# Designing a minibinder for a CheY-like receiver domain

This site poses a problem of mixed chemistry: a binder must cover an exposed patch of nonpolar side chains while satisfying the charged groups and bare backbone around it. The target is a CheY-like receiver protein from an unclassified Magnetospirillum. All structures and binding effects described here are computed, and would need experiments to confirm them.

Target sequence: MHTTPLKVIIVDDSIITVKKLTVLMEGLGHQVVATVSNGLDAIEAYRRHQPDLMTMDISLPDMDGMTATARIVAEFPAARIMMVTSHGQERMVIDSLDAGAKGYVLKPVRIEKLSDMIAKIMERAP

Starting binder sequence: NETIYTAKVTVGENDIRVKLLRDGEVVGYVTVPYHKRDGEQADMILEIMIDLAMNHVDELIEEIEEAEQ

The binder has 69 residues, and every residue numbered 88 or higher belongs to the target. Initially, the binder's helix lays M44, I45, I48, M49 and L52 across the patch around target V93, L97, Y104 and L106. Its acidic E47, D51 and D58 pair with the target's basic rim, while H35 and R37, in a binder loop, hold target E90.

Each variant is built from the best design so far and compared with it. Mutations are carried forward only when the prediction improves.

## 1. I45M and M49K

Binding-wise, the I45M and M49K variant is predicted to be severely impaired. Originally, helix residue I45 rests on target L97, and M49 on E90 and V93; the variant has no reliable bound structure. Lysine may put a charge where a nonpolar surface is needed, although I45M could share the blame.

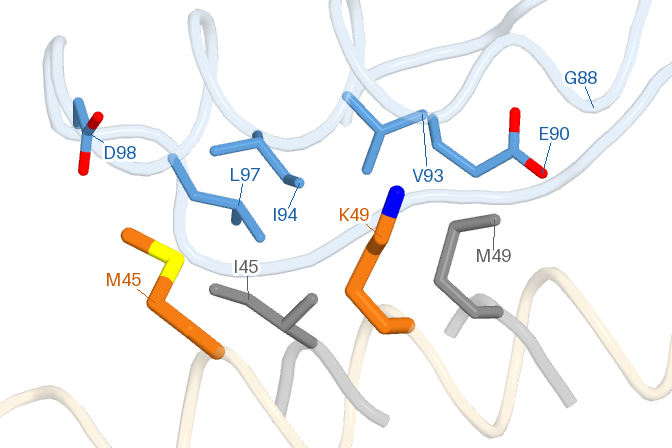
M49K and I45M near target E90, V93, I94 and L97, with old side chains gray, new ones orange and target residues blue. Only one of the repeated predictions is pictured each time, with dashes for its possible hydrogen bonds; the discussion ignores those that don't recur across predictions.

## 2. M49Y and D51W

As a result of M49Y and D51W, much of the predicted affinity is lost. No dependable binding arrangement emerges. Tryptophan cannot keep D51's salt bridge to target K113, and tyrosine may fit poorly where flexible M49 lies against E90 and V93.

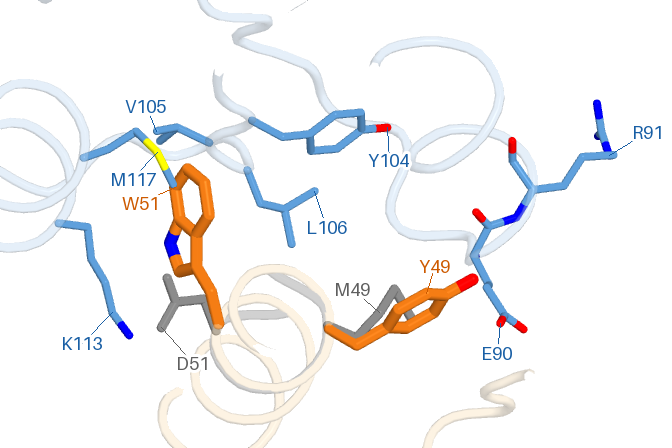
D51W and M49Y, laid onto the earlier design's pose, near target E90, Y104, L106 and K113.

## 3. N1G and L52S

With N1G and L52S, modelled binding improves greatly. Helix residue L52 lies against target G88, Y104 and L106; the smaller serine keeps only G88 but hydrogen-bonds to its backbone. Glycine leaves its backbone accessible, which plausibly suits a short polar partner. Position 1 makes no lasting contact, so L52S is the likelier cause, though it is not tested alone.

Elsewhere, binder Q41 replaces M44 on target L97, E40 replaces E47 as the partner of R124, and M49 reaches Q89. Both mutations are carried forward.

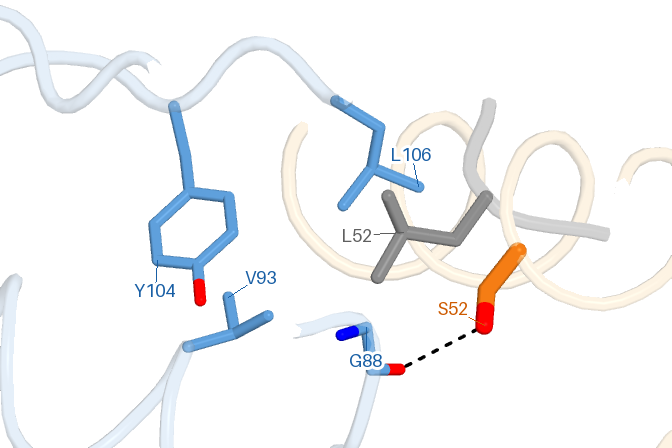
L52S beside target G88, V93, Y104 and L106.

## 4. E40G and I48V

Engagement of the target by the E40G and I48V variant persists essentially unchanged in the prediction. Glycine removes the binder loop's salt bridge to R124, suggesting that this pairing is dispensable. Valine keeps I48's contacts with target V93 and Y104 and trades M117 for L106, so a slightly smaller nonpolar group appears adequate. Neither mutation is retained.

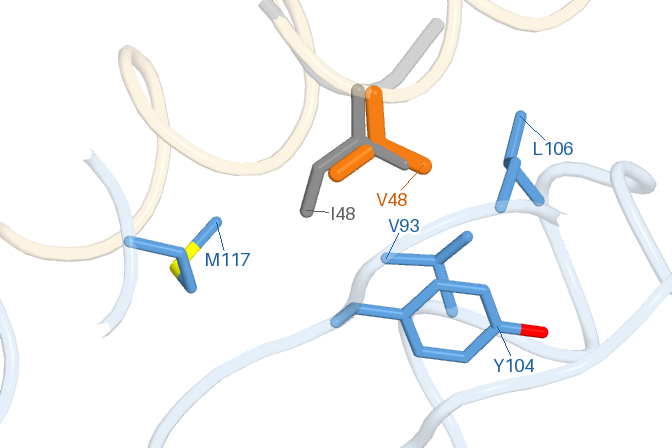
I48V among target V93, Y104, L106 and M117.

## 5. M44I and N55D

M44I and N55D, when placed in the best design so far, shift predicted binding sharply for the worse. Position 44 moves from target M117 to L97 and R124. Farther along the helix, N55's hydrogen bond to the K107 backbone disappears, and aspartate only grazes L106, R110 and K113. Unlike asparagine, aspartate has no side-chain hydrogen-bond donor, which may contribute.

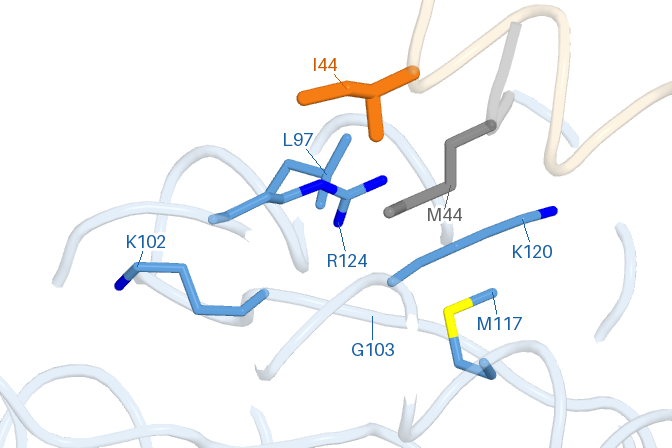
M44I near target L97, M117 and R124.

## 6. Q41W and I45R

The Q41W and I45R variant is predicted to bind far less strongly than the best design so far. Tryptophan keeps target L97 and adds K102 and R124. Arginine leaves L97 for I94 and a salt bridge with E90, while binder R37 loses I94. The new contacts may be poor compensation for removing isoleucine from the nonpolar patch.

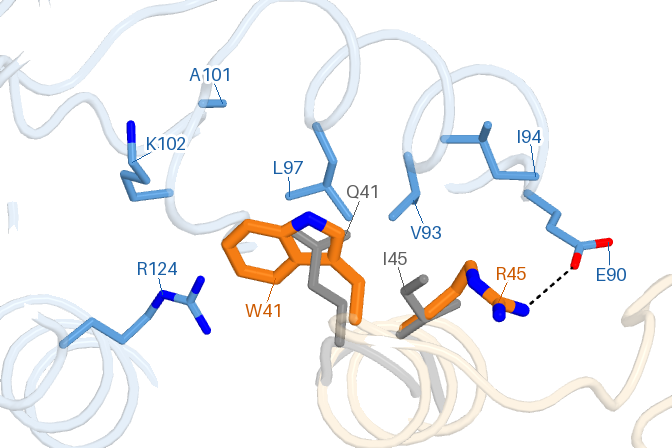
Q41W and I45R near target E90, I94, L97, K102 and R124.

## 7. Y34H and I48W

The Y34H and I48W variant is heavily impaired in computed binding. Histidine hydrogen-bonds to target E90, which the loop tyrosine only brushes. Tryptophan keeps V93 and Y104, loses M117 and spreads over L97 and A101 through G103. Binder Q41 and D51 lose their packing on L97 and K113, suggesting that the large ring disturbs the helix's seating.

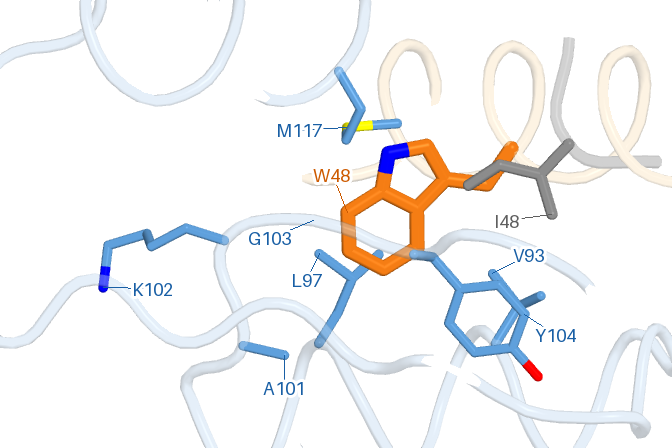
I48W among target V93, L97, A101 through Y104, and M117.

## 8. E40F and M49H

As a result of E40F and M49H, predicted affinity drops steeply, and the complex cannot be modelled with confidence. Phenylalanine cannot form E40's salt bridge to target R124, but variant 4 tolerates that loss. Suspicion therefore falls on replacing M49, which lies along Q89 and E90, with a rigid polar ring.

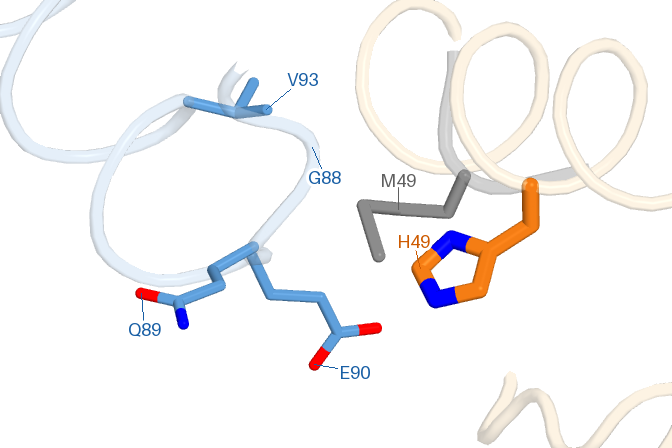
M49H near target G88, Q89, E90 and V93.

## 9. Q41K and I48A

For Q41K with I48A, predicted binding holds about level. Lysine keeps glutamine's contact with target L97 and adds a salt bridge to D98. Alanine retains V93 but loses Y104 and M117, while binder M44 gains L97 and I45 gains V93. These gains may offset the smaller side chain. The pair is not carried forward.

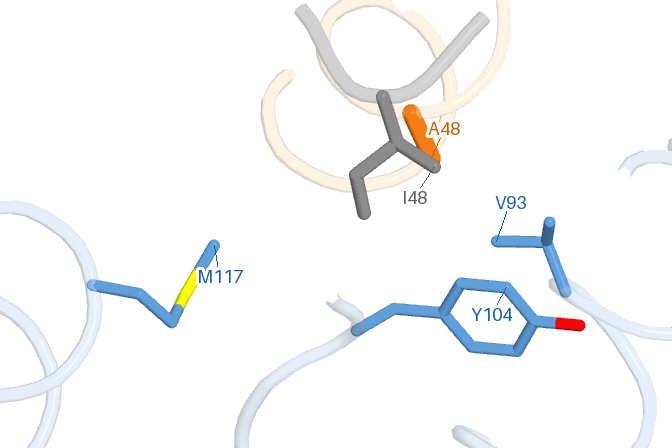
I48A facing target V93, Y104 and M117.

## 10. Y34R and D51Y

Modelled engagement of the target by the Y34R and D51Y variant wanes considerably. Position 34 hardly reaches target E90 with either residue. Tyrosine at 51 still lies against K113 and hydrogen-bonds to the L106 backbone, but gives up aspartate's salt bridge. Together with variant 2, this suggests that K113 prefers an acidic partner to an aromatic one.

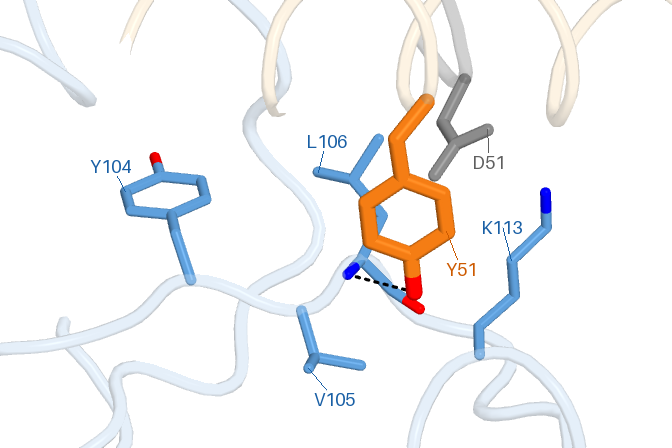
D51Y near target Y104, L106 and K113.

## 11. E47D and M49H

Placing E47D and M49H in the best design so far shifts computed binding very unfavorably. Aspartate shortens the side chain that pairs with target K120, but no trustworthy structure shows the consequence. M49H is common to this variant and variant 8, making it the likelier source of their uncertain docking.

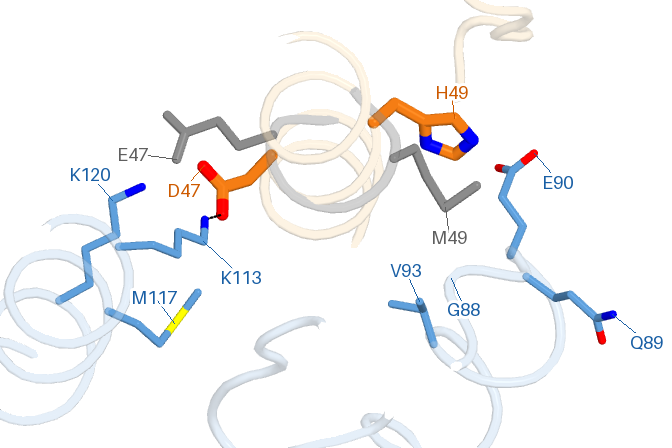
M49H and E47D near target Q89, E90, K113 and K120.

## 12. H35R and I48A

The H35R and I48A variant is expected to bind much more weakly than the best design so far. Arginine keeps the loop's backbone hydrogen bond to target E90 but loses histidine's side-chain bond and packing. Alanine again holds only V93. Comparison with variant 9 points toward H35R, although Q41K may have masked a cost of alanine there.

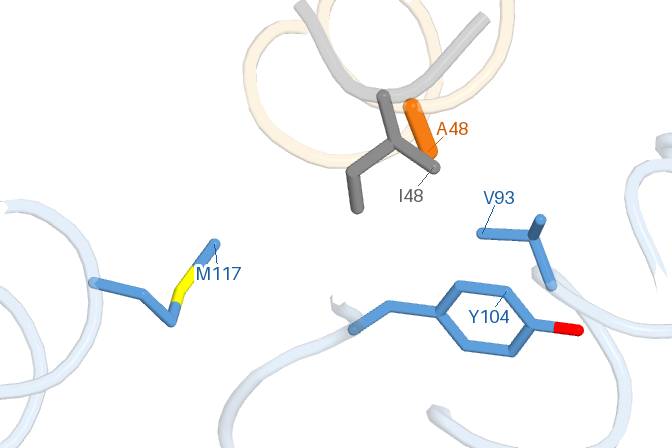
I48A beside target V93, Y104 and M117.

## 13. E40Y and I48S

Predicted binding of the E40Y and I48S variant is badly impaired. Tyrosine exchanges the salt bridge to target R124 for a glancing contact. Serine, like alanine, keeps V93 and loses Y104 and M117. It also brings a hydroxyl into nonpolar surroundings, where shedding water may be costly.

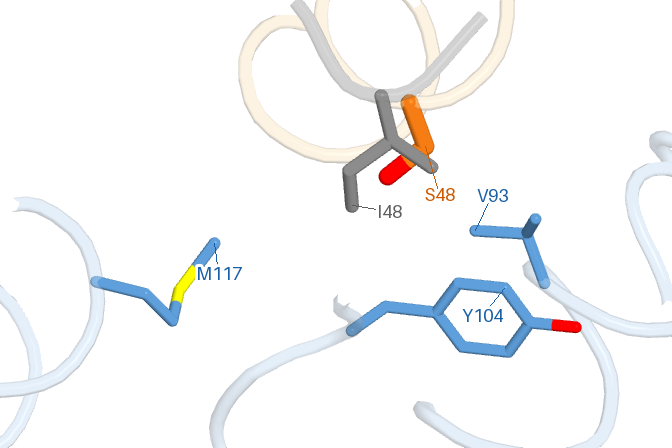
I48S facing target V93, Y104 and M117.

## 14. M44R and I45Q

With M44R and I45Q, a large share of computed affinity is lost. Arginine leaves target M117 for L97, K102 and R124, hydrogen-bonding to the K102 backbone but approaching R124's positive charge. Glutamine leaves L97 to hydrogen-bond with E90, and binder R37 switches from E90 to D98. Charge repulsion and lost nonpolar packing could both contribute.

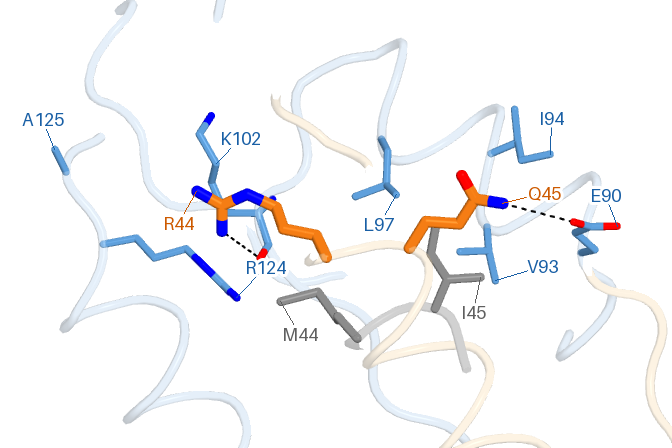
M44R and I45Q near target E90, L97, K102 and R124.

## 15. E40D and M49F

Under E40D and M49F, predicted binding worsens drastically, leaving no convincing bound structure. Aspartate preserves the charge that pairs with target R124, and phenylalanine keeps position 49 nonpolar. Since every M49 replacement tried has this effect, methionine's slender, flexible shape may matter against Q89 and E90, beyond its hydrophobicity.

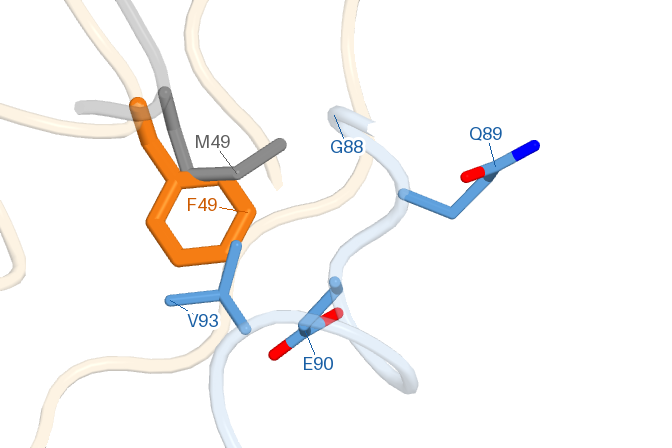
M49F near target G88, Q89, E90 and V93.

## 16. E47D and I48Q

Engagement by the E47D and I48Q variant falls markedly in the model. Aspartate maintains the salt bridge to target K120. Glutamine keeps V93 and Y104 and hydrogen-bonds to the Y104 backbone, but loses M117. As with serine, polarity at the center of the patch is a plausible liability, though E47D may also count.

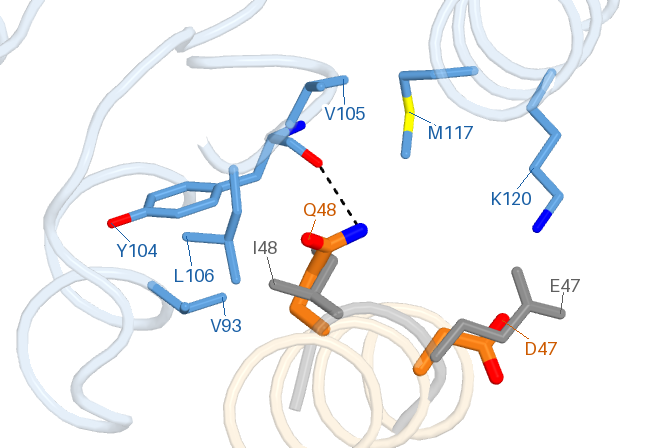
I48Q and E47D near target V93, Y104, M117 and K120.

## 17. P33R and N55E

Introducing P33R and N55E shifts predicted binding unfavorably. Position 33, on a binder strand, scarcely meets target E90 before or after. Glutamate swaps N55's hydrogen bond to the K107 backbone for a salt bridge with R110. That exchange may be unprofitable, or losing proline may affect the binder's shape.

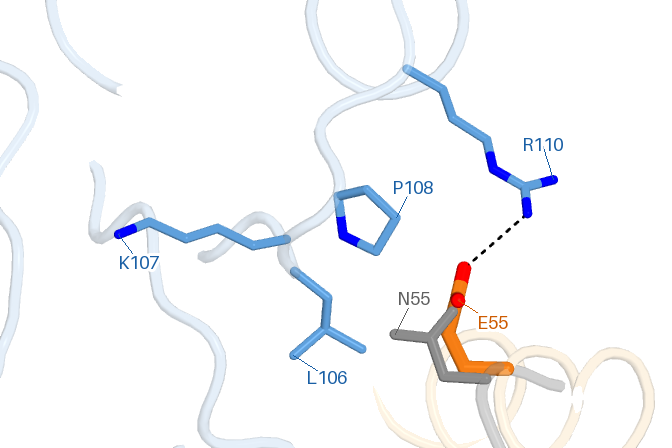
N55E near target L106, K107, P108 and R110.

## 18. M44I and S52A

The M44I and S52A variant is predicted to bind less strongly than the best design so far. Isoleucine preserves the contact with target M117, and alanine still touches G88 but cannot hydrogen-bond to it. This supports a role for serine's hydroxyl, with the caveat that M44I also appears in weakened variant 5.

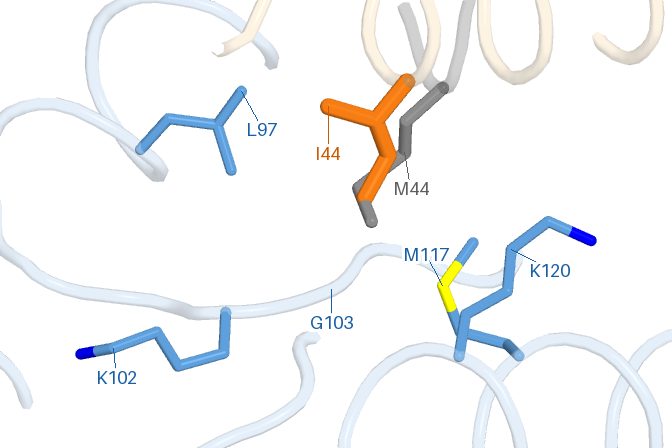
M44I near target L97, M117 and K120.

## 19. T31R and Q41R

Binding-wise, the T31R and Q41R variant is predicted to be improved. Strand position 31 has no lasting target contact with either residue. At 41, arginine's long chain keeps target L97 while its charged tip pairs with D98, as lysine does in variant 9. That dual role probably explains the gain, even though binder R37 loses I94, but T31R cannot be excluded. Both mutations are kept.

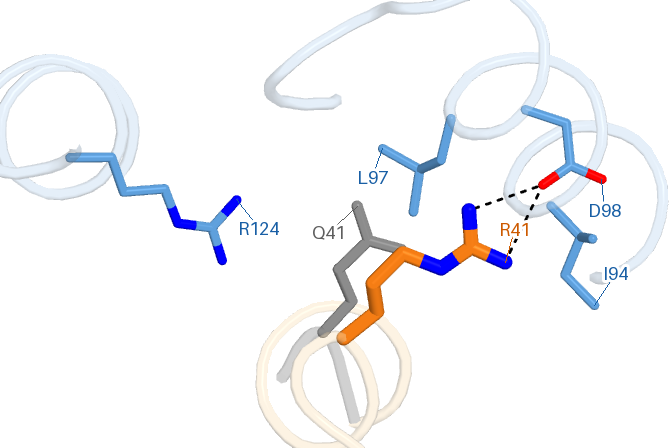
Q41R near target I94, L97, D98 and R124.

## What this target wants

The best design overall is variant 19, carrying N1G, T31R, Q41R and L52S. Its interface is confidently modelled, and its predicted binding is far better than the starting design's.

Final binder sequence: GETIYTAKVTVGENDIRVKLLRDGEVVGYVRVPYHKRDGERADMILEIMIDSAMNHVDELIEEIEEAEQ

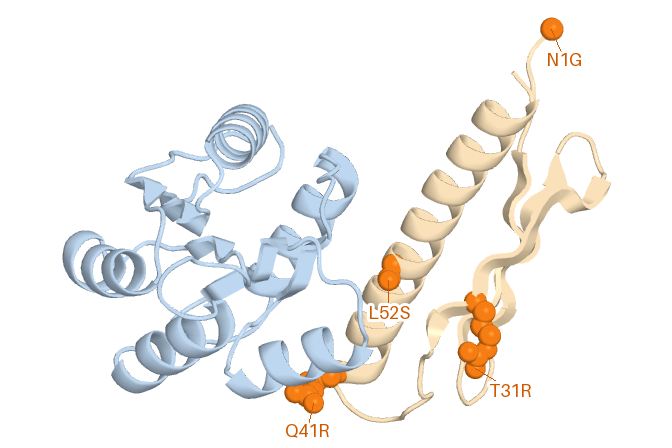
The final complex, with the target pale blue, the binder pale orange and side chains that differ from the start as orange spheres.

Because mutations come in pairs, preferences at single positions remain inferences. The predictions favor a nonpolar core on the binder's helix: methionine at 44 against target M117, isoleucine at 45 on L97, a modest aliphatic residue at 48 over V93 and Y104, and especially methionine at 49 along Q89 and E90.

Around that core, they favor serine at 52 and asparagine at 55 to bond with the target backbone at G88 and K107. Binder H35 and R37 hold E90, and a long basic residue at 41 spans L97 and D98. Acidic residues at 47, 51 and 58 meet K120, K113 and R110, whereas the bridge from 40 to R124 appears optional.

The predictions argue against rings or lysine at 49, polar residues at 45 or 48, tryptophan at 48, aromatics at 51, acids at 55 and a positive charge at 44 beside target R124. A new hydrogen bond or salt bridge is seldom enough when it displaces a contact that already fits.